Point mutations in a minibinder against DNA polymerase III polC-type

Target, DNA polymerase III polC-type: MNFVAFDFETANAKRNSACSLALTVVQNNQIVDELYSLINPKTNFDYRNIAIHGIKPQMVADSPDFSELWPHIESFFTPESLVVAHNAPFDCSVLTRTLEKYGIAAPHFNVIDTVKTSKQFYDFQDNKLDTLCQNLDIDLAHHHNALDDSQACAKILLSQLQNFGSDTLKSFIYKYPRKR

Starting binder: MKKKPLILFFRLEDSEIRNEFLKRAYEILKESKNKEEFDEKFEKLVEEYKKYGLKVSRYAVFQ

Predicted structure:
């Protein structure tokens, strides 16, 4: 199974305020590559967001804005691609709203939401990322760090692939944007 | 003011050592005057972390 897991942190409550992105690249069921980037969101930071992820305005002042980052990662977001996120509606909205800020059209791609797969497969206390990692013995050193969170998301899907098979997981794939 | 964005594709299994590597990479980015100085210092950092299994597939630094 080939896919990329991704995770955003946001500077404030707006979906166009991405301030970090991580990718975890999986090829043939193996994590083969990772990306981490801070992002200058070109907007204000809410103290509540800072309290969650620890990213402060001065940390991103010299970081790329998303229009500078996008050419390096856009190949992961094509109609033939599979992308994976924990609560994928959030991260997909952050992606498309952040691109919209720079006049870039939303890409089309295939998605699995690991919240939805986990609700189907498990009966744990809840389906939060840290709960899943604890129950599946997946190391999550710093929850709300985009890199650790995207890696955990990838490992969750790989665990599900091994335990439940690819045909079962393929039933969770949907096309983004959801037009139909 | 000059931008110094770092785009980095890499792999390092141990999350604590990976976070340490990233912190030091961003410190090199901040202290470097130009791309040549960054490349020189960053290459030394990559060499140091190879013993921990670091692999860098590509990177880019922009002005």
């Amino acid at each position: 199974m080939n896919f990329v897991a991704f995770d955003f942190e946001t500077a404030n409550a707006k979906r166009n305020s991405a301030c970090s992105l991580a990718l975890t690249v999986v090829q043939n069921n193996q994590i083969v590559d990772e990306l981490y980037s801070l992002i200058n969101p070109k907007t204000n930071f809410d103290y509540r967001n800072i309290a969650i992820h620890g990213i402060k305005p001065q940390m991103v002042a010299d970081s790329p804005d998303f229009s500078e980052l996008w050419p390096h990662i856009e190949s992961f977001f094509t109609p033939e691609s599979l992308v994976v996120a924990h609560n994928a509606p959030f991260d997909c909205s952050v992606l498309t709203r952040t691109l919209e800020k720079y006049g870039i059209a939303a890409p089309h791609f295939n998605v699995i939401d690991t919240v939805k797969t986990s609700k189907q497969f498990y009966d744990f206390q809840d389906n939060k990322l840290d709960t899943l990692c604890q129950n599946l013995d997946i190391d999550l050193a710093h929850h709300h760090n985009a890199l650790d969170d995207s890696q955990a998301c990838a490992k969750i899907l790989l665990s599900q692939l091994q335990n439940f098979g690819s045909d079962t997981l393929k039933s969770f794939i949907y096309k983004y944007p959801r037009k139909r | 003011m000059k931008k110094k964005p770092l785009i980095l594709f890499f792999r390092l299994e141990d999350s604590e050592i990976r976070n340490e590597f990233l912190k030091r990479a961003y410190e090199i980015l901040k202290e470097s005057k130009n791309k040549e100085e960054f490349d020189e210092k960053f290459e030394k950092l990559v060499e140091e972390y190879k013993k921990y299994g670091l692999k860098v597939s590509r990177y880019a630094v922009f002005q």

All structures and binding effects here were predicted by computer, and none was measured.

The first variant changed binder phenylalanine 9 to isoleucine and glutamate 13 to lysine. Phe9, on the first strand, lay against target Asp33, Leu35 and Phe76, while loop residue Glu13 grazed target Gln151. The substitutions reduced predicted affinity, so the starting design remained the template. Ile9 no longer reached Phe76 and Lys13 found no steady partner; either could have been responsible.

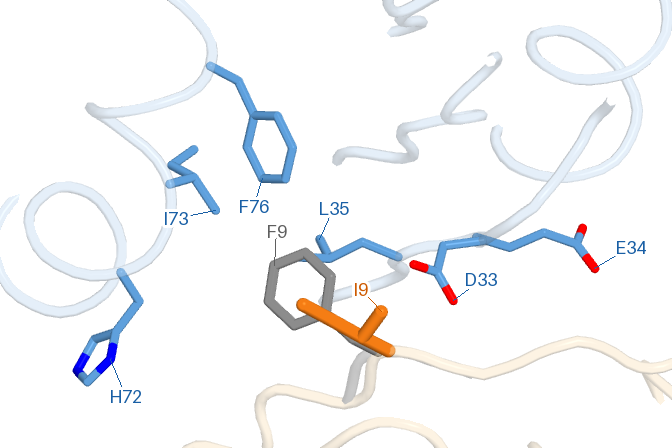
Phenylalanine 9 (gray) to isoleucine (orange), with target residues including Asp33, Leu35 and Phe76 in blue. These views use one predicted model apiece and draw its polar contacts as dashes; the text follows the consensus of the predictions, so the two can differ.

Next came isoleucine 7 to leucine with asparagine 19 to leucine. Ile7, on the first strand, touched target Leu69 and His72, and Asn19, on the first helix, hydrogen-bonded to target His142. The pair likely disfavored complex formation and was dropped. Leu7 kept the same neighbors, while Leu19 touched His142 without the hydrogen bond, a possible cause that was not tested separately.

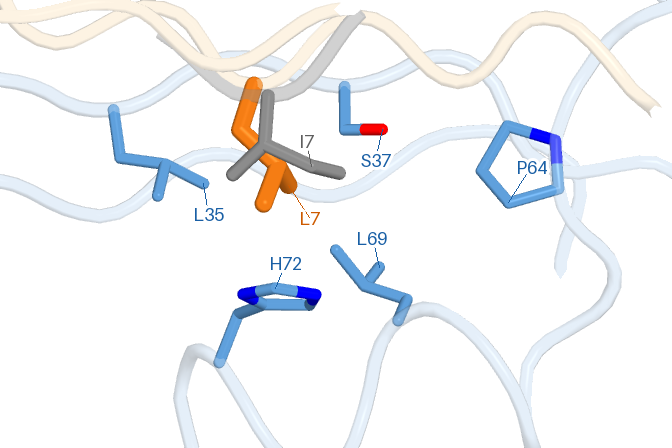
Isoleucine 7 to leucine, near target Leu69 and His72.

Asparagine 19 to histidine then replaced that partner of target His142 on its own. Predicted binding was enhanced, and this variant became the template. His19 lay against target His142, Asn145 and Asp148 and hydrogen-bonded to Asp148, as did binder Ser15. The imidazole probably suited this polar patch by offering both a flat surface and a hydrogen-bond donor.

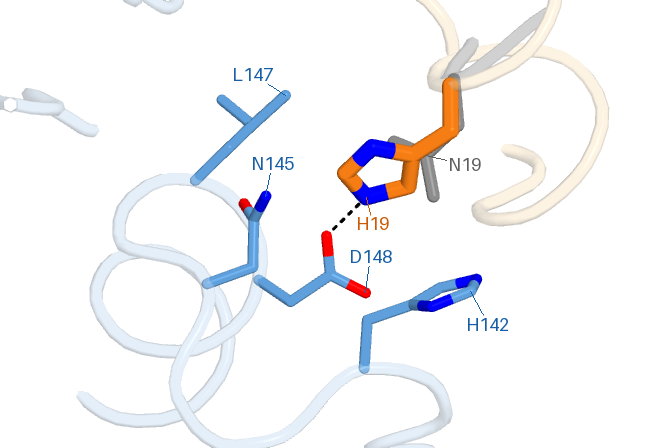
Asparagine 19 to histidine, near target His142, Asn145 and Asp148.

Lysine 3 to glutamate reversed the charge of a loop residue that formed salt bridges with target Asp65 and Glu68, although it also sat near target Lys42. The prediction flagged a possible affinity loss, and Lys3 stayed. Glu3 only brushed target Asp62, presumably because this largely acidic patch repelled another carboxylate.

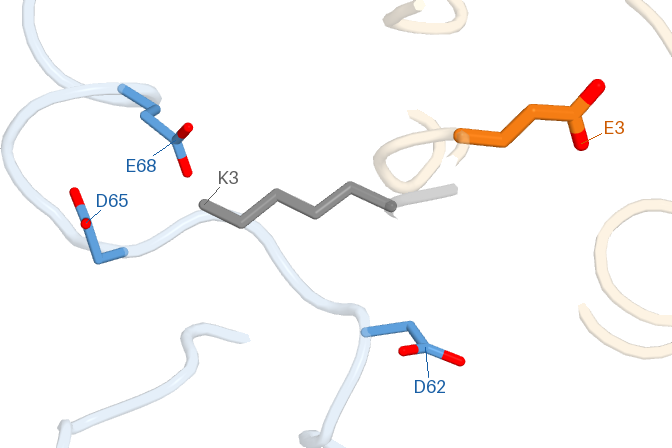
Lysine 3 to glutamate, near target Asp62, Asp65 and Glu68.

Leucine 12 to tyrosine came with arginine 18 to lysine. Loop residue Leu12 grazed target Glu34. Arg18, on the first helix, formed salt bridges with target Glu34 and Asp148, touched Leu147 and hydrogen-bonded to Gln151. The substitutions enhanced predicted affinity, and both entered the template. Tyr12 made a backbone hydrogen bond to Glu34, while Lys18 gave up Asp148, kept the other partners and settled against Glu34. A better fit around that glutamate may have helped.

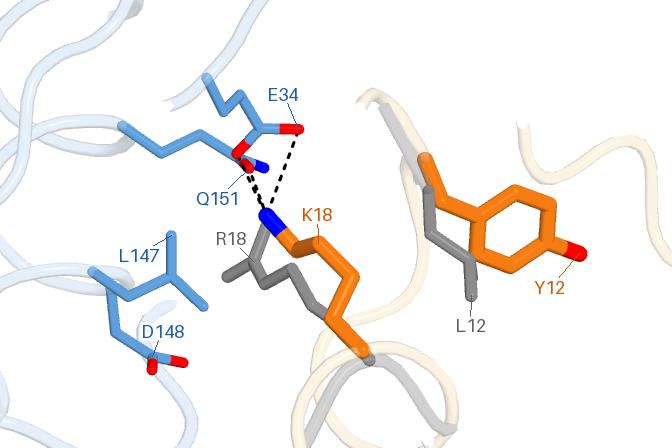
Arginine 18 to lysine and leucine 12 to tyrosine, near target Glu34, Leu147, Asp148 and Gln151.

Phenylalanine 9 to tryptophan enlarged the ring lying against target Asp33, Leu35 and Phe76. This likely left complex formation unaffected, and Phe9 was retained. Trp9 kept those contacts and added target Glu34, so phenylalanine apparently already covered the useful surface.

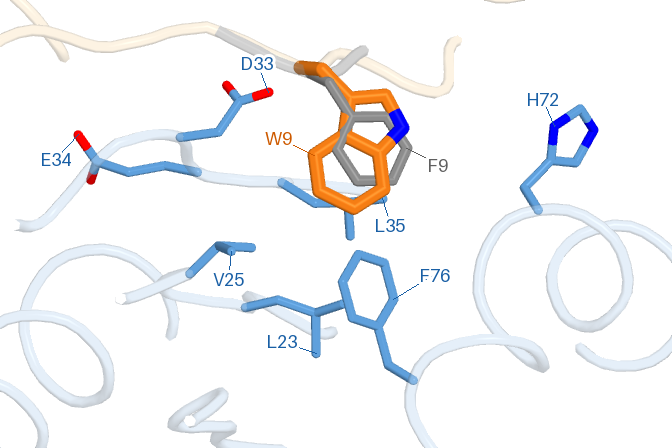
Phenylalanine 9 to tryptophan, near target Asp33, Glu34, Leu35 and Phe76.

Histidine 19 to asparagine restored the starting residue where histidine touched target His142, Asn145 and Leu147 and hydrogen-bonded to Asp148. Predicted binding was greatly diminished, so His19 stayed. Asn19 only skimmed His142 and Asn145, and binder Arg11 and Tyr12 lost contacts with target Glu34. The smaller amide seemed unable to span this patch as the ring had.

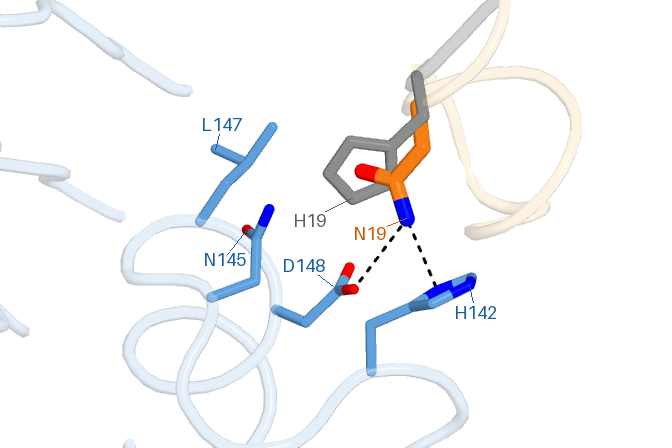
Histidine 19 to asparagine, near target His142, Asn145, Leu147 and Asp148.

Leucine 22 to isoleucine was paired with arginine 58 to lysine. Leu22, on the first helix, rested on target Tyr36, and Arg58, on the second strand, hydrogen-bonded to the backbone of target His72. The prediction flagged a large possible affinity loss, and neither was kept. Ile22 still met Tyr36, but Lys58 hardly reached His72. Lysine's shorter reach or a beta-branched residue in the helix could have been the cause.

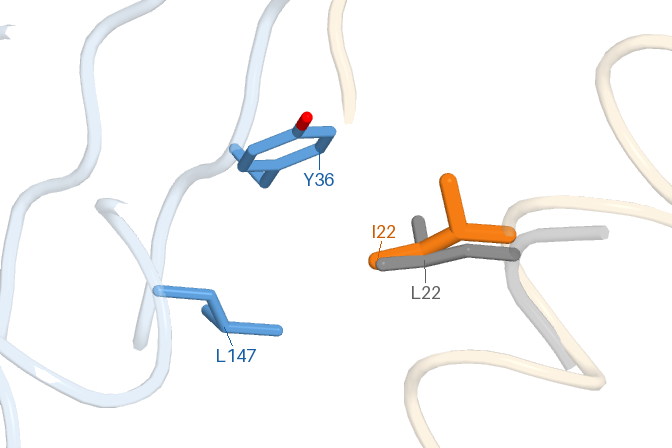
Leucine 22 to isoleucine, near target Tyr36 and Leu147.

Proline 5 to lysine altered a first-strand residue that touched target Ser63 and Pro64. The substitution enhanced predicted affinity and joined the template. Lys5 preserved those contacts and added a salt bridge to target Glu68, which binder Phe62 now touched too. Its long aliphatic stem probably stood in for proline while delivering a positive charge to an acidic surface.

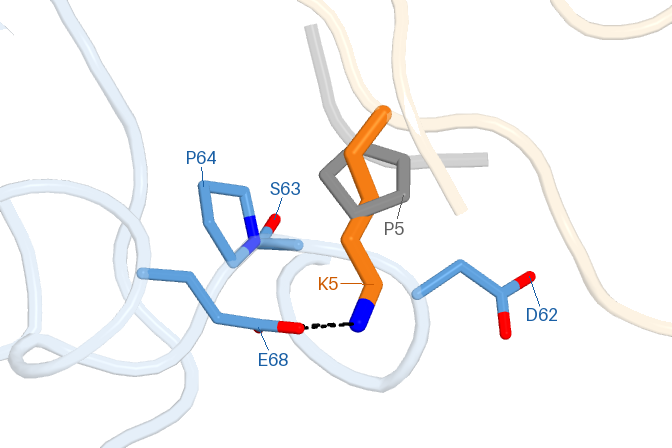
Proline 5 to lysine, near target Ser63, Pro64 and Glu68.

Phenylalanine 9 to methionine put a flexible chain in place of the ring beside target Asp33, Leu35 and Phe76. Complex formation was likely unaffected, and the template kept Phe9. Met9 reached the same residues, suggesting that hydrophobic reach mattered more here than aromaticity.

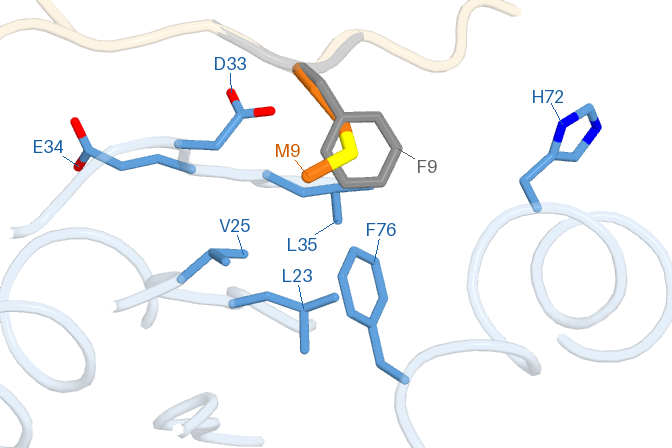
Phenylalanine 9 to methionine, near target Asp33, Leu35 and Phe76.

Glutamate 16 to phenylalanine and leucine 22 to tyrosine both fell on the first helix, where Glu16 hydrogen-bonded to target His142 and Leu22 touched target Tyr36. Predicted binding was sharply diminished, and both were discarded. Tyr22 added contacts with target Ser37 and Leu38, including a hydrogen bond to the Leu38 backbone. However, Phe16 only grazed His142, and binder Phe10 and Arg11 lost contacts along the target strand, which may have outweighed the additions.

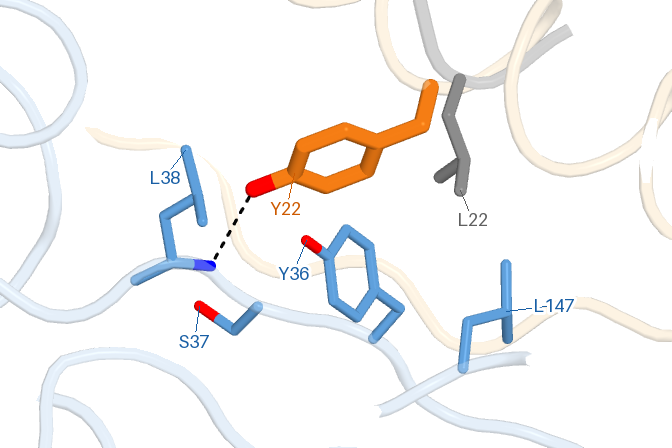
Leucine 22 to tyrosine, near target Tyr36, Ser37 and Leu38.

Phenylalanine 9 to alanine left a methyl group where the ring had met target Asp33, Leu35 and Phe76. A large possible affinity loss was predicted, and Phe9 stayed. Ala9 touched only Leu35, probably leaving the hydrophobic patch underfilled.

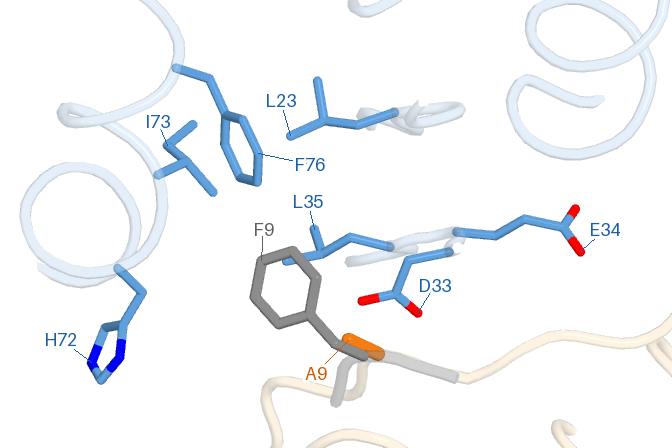
Phenylalanine 9 to alanine, near target Asp33, Leu35 and Phe76.

Phenylalanine 62 to isoleucine changed a second-strand residue that leaned on target Glu68. The substitution was neutral for predicted affinity and was not adopted. Ile62 made the same contact, which apparently did not require a ring.

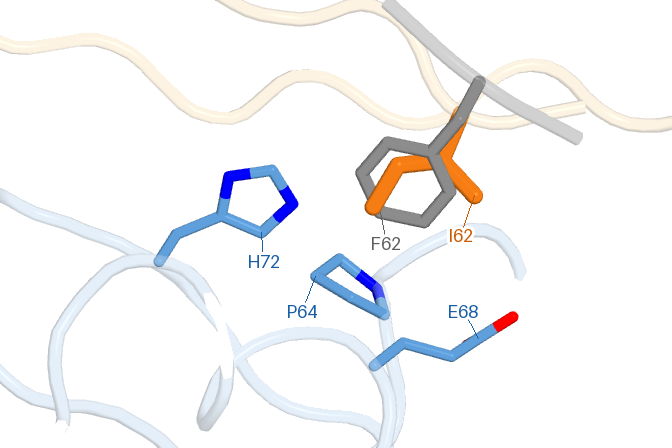
Phenylalanine 62 to isoleucine, near target Pro64, Glu68 and His72.

Lysine 18 to arginine restored the starting residue while leaving binder Tyr12 in place. Lys18 had a salt bridge to target Glu34, touched Leu147 and hydrogen-bonded to Gln151. The mutation was predicted to strongly disfavor complex formation, so Lys18 stayed. Arg18 kept those partners and regained target Asp148, while binder Glu13 lost its backbone hydrogen bond to Gln151. The contacts did not readily explain so strong a preference for lysine.

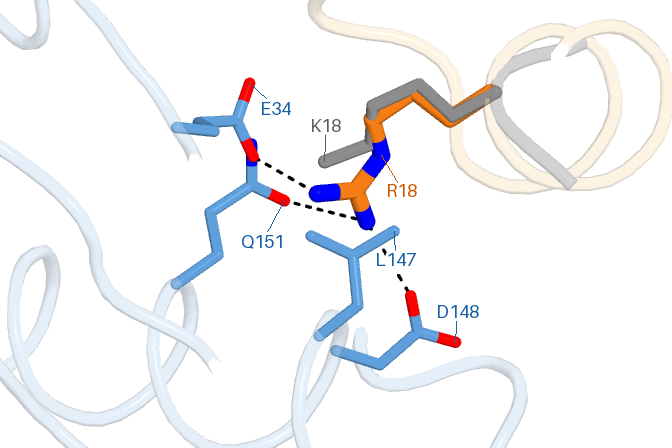
Lysine 18 to arginine, near target Glu34, Leu147, Asp148 and Gln151.

Leucine 8 to lysine was combined with histidine 19 to arginine. Leu8, on the first strand, lightly touched target Glu34, Leu35 and Tyr36, while His19 rested on target Leu147 and hydrogen-bonded to Asp148. Predicted binding was greatly diminished, and the template was unchanged. The variant could not be placed reliably on the target, so no contacts were available to explain the result.

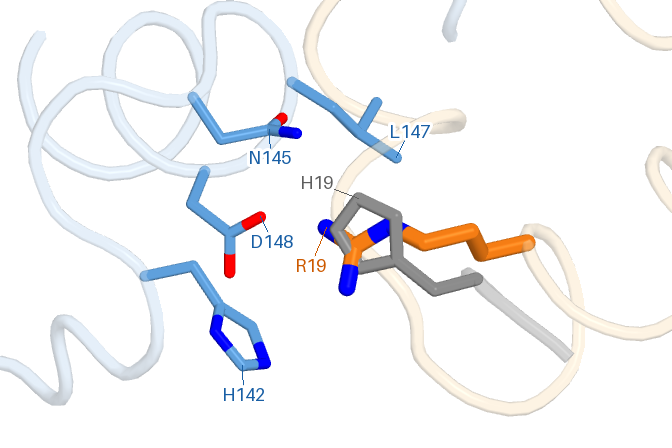
Histidine 19 to arginine, overlaid on the template's pose near target Leu147 and Asp148.

Lysine 18 to glycine removed the side chain that met target Glu34, Leu147 and Gln151. The prediction flagged a possible affinity loss, and lysine was retained. Gly18 made no lasting contact, and binder Tyr12 and Glu13 lost their backbone hydrogen bonds to the target. Glycine may also have loosened the helix.

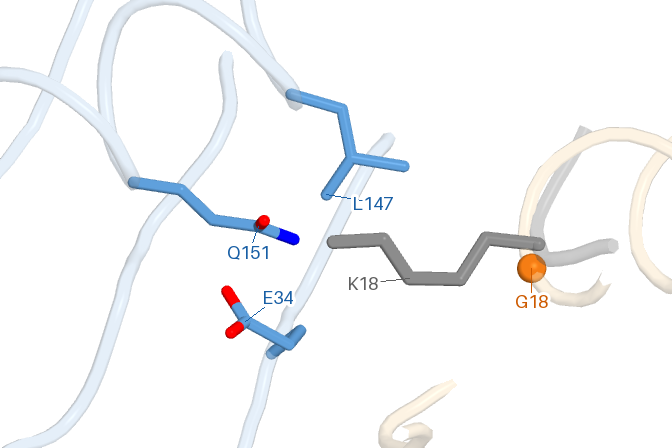
Lysine 18 to glycine, near target Glu34, Leu147 and Gln151.

Isoleucine 7 to valine came with glutamate 16 to methionine. Ile7 lay against target Leu69 and His72, and Glu16 hydrogen-bonded to target His142. The substitutions greatly reduced predicted affinity and were dropped. Val7 kept its neighbors with a smaller side chain, while Met16 had no stable partner. Losing the His142 bond was a plausible cause, though thinner packing could have contributed.

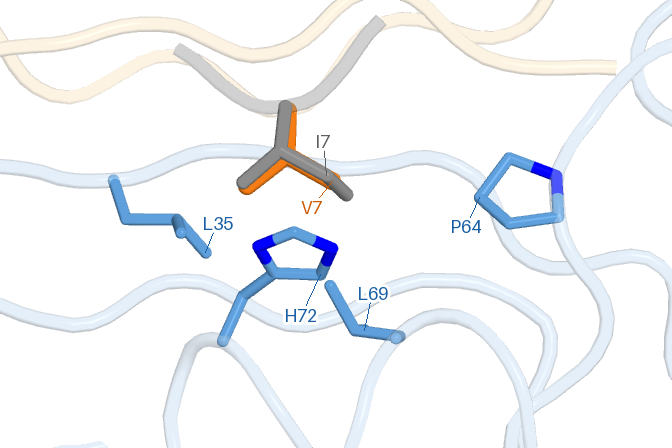
Isoleucine 7 to valine, near target Leu69 and His72.

Glutamate 13 to glutamine neutralized a loop residue that now had a salt bridge to target Lys155 and a backbone hydrogen bond to target Gln151. This was predicted to strongly disfavor complex formation, and Glu13 stayed. Gln13 merely brushed Gln151, and binder Arg11 lost its bonds to target Ile31 and Glu34. The negative charge probably helped hold this loop in place.

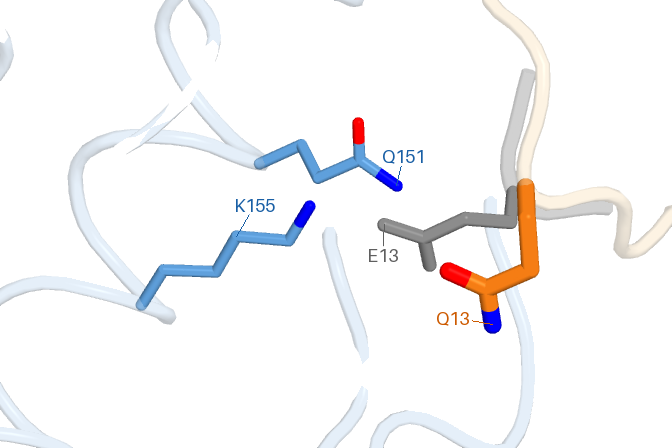
Glutamate 13 to glutamine, near target Gln151 and Lys155.

The best design carried proline 5 to lysine, leucine 12 to tyrosine, arginine 18 to lysine and asparagine 19 to histidine. It was predicted to bind far better than the start, with a confidently modelled interface.

Final binder: MKKKKLILFFRYEDSEIKHEFLKRAYEILKESKNKEEFDEKFEKLVEEYKKYGLKVSRYAVFQ

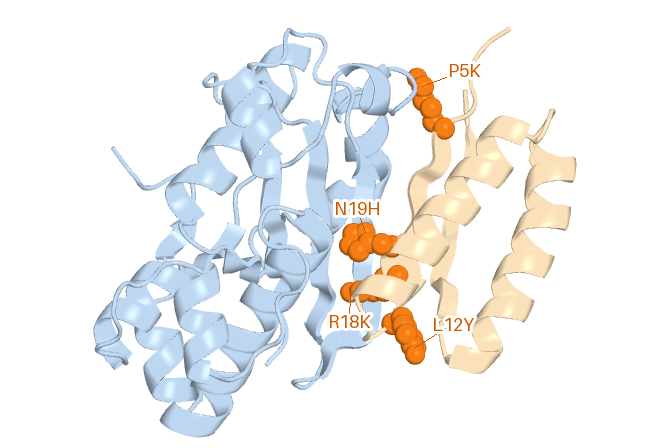
The final complex, with the target pale blue, the binder pale orange and the mutated side chains as orange spheres.

Overall, the predictions favored a binder strand paired through the Phe10 backbone with target Asp33 and Glu34, supported by binder Arg11 and Tyr12. Binder position 9 needed a hydrophobic side chain long enough to reach target Phe76, with phenylalanine, methionine and tryptophan serving about equally. Binder Ile7 and Leu22 supplied further packing, and Glu16 and Arg58 hydrogen bonds, though these were only mutated in pairs. Position 62 accepted either phenylalanine or isoleucine.

Around that core, the predictions favored binder lysines at 3 and 5 facing the acidic target stretch from Asp62 to Glu68, glutamate at 13 for target Lys155, lysine at 18 for target Glu34, and histidine at 19 for target Leu147 and Asp148. They argued against an acid at 3, a small residue at 9, loss of the negative charge at 13, arginine or glycine at 18 and asparagine at 19, and less certainly against hydrophobic residues at 16.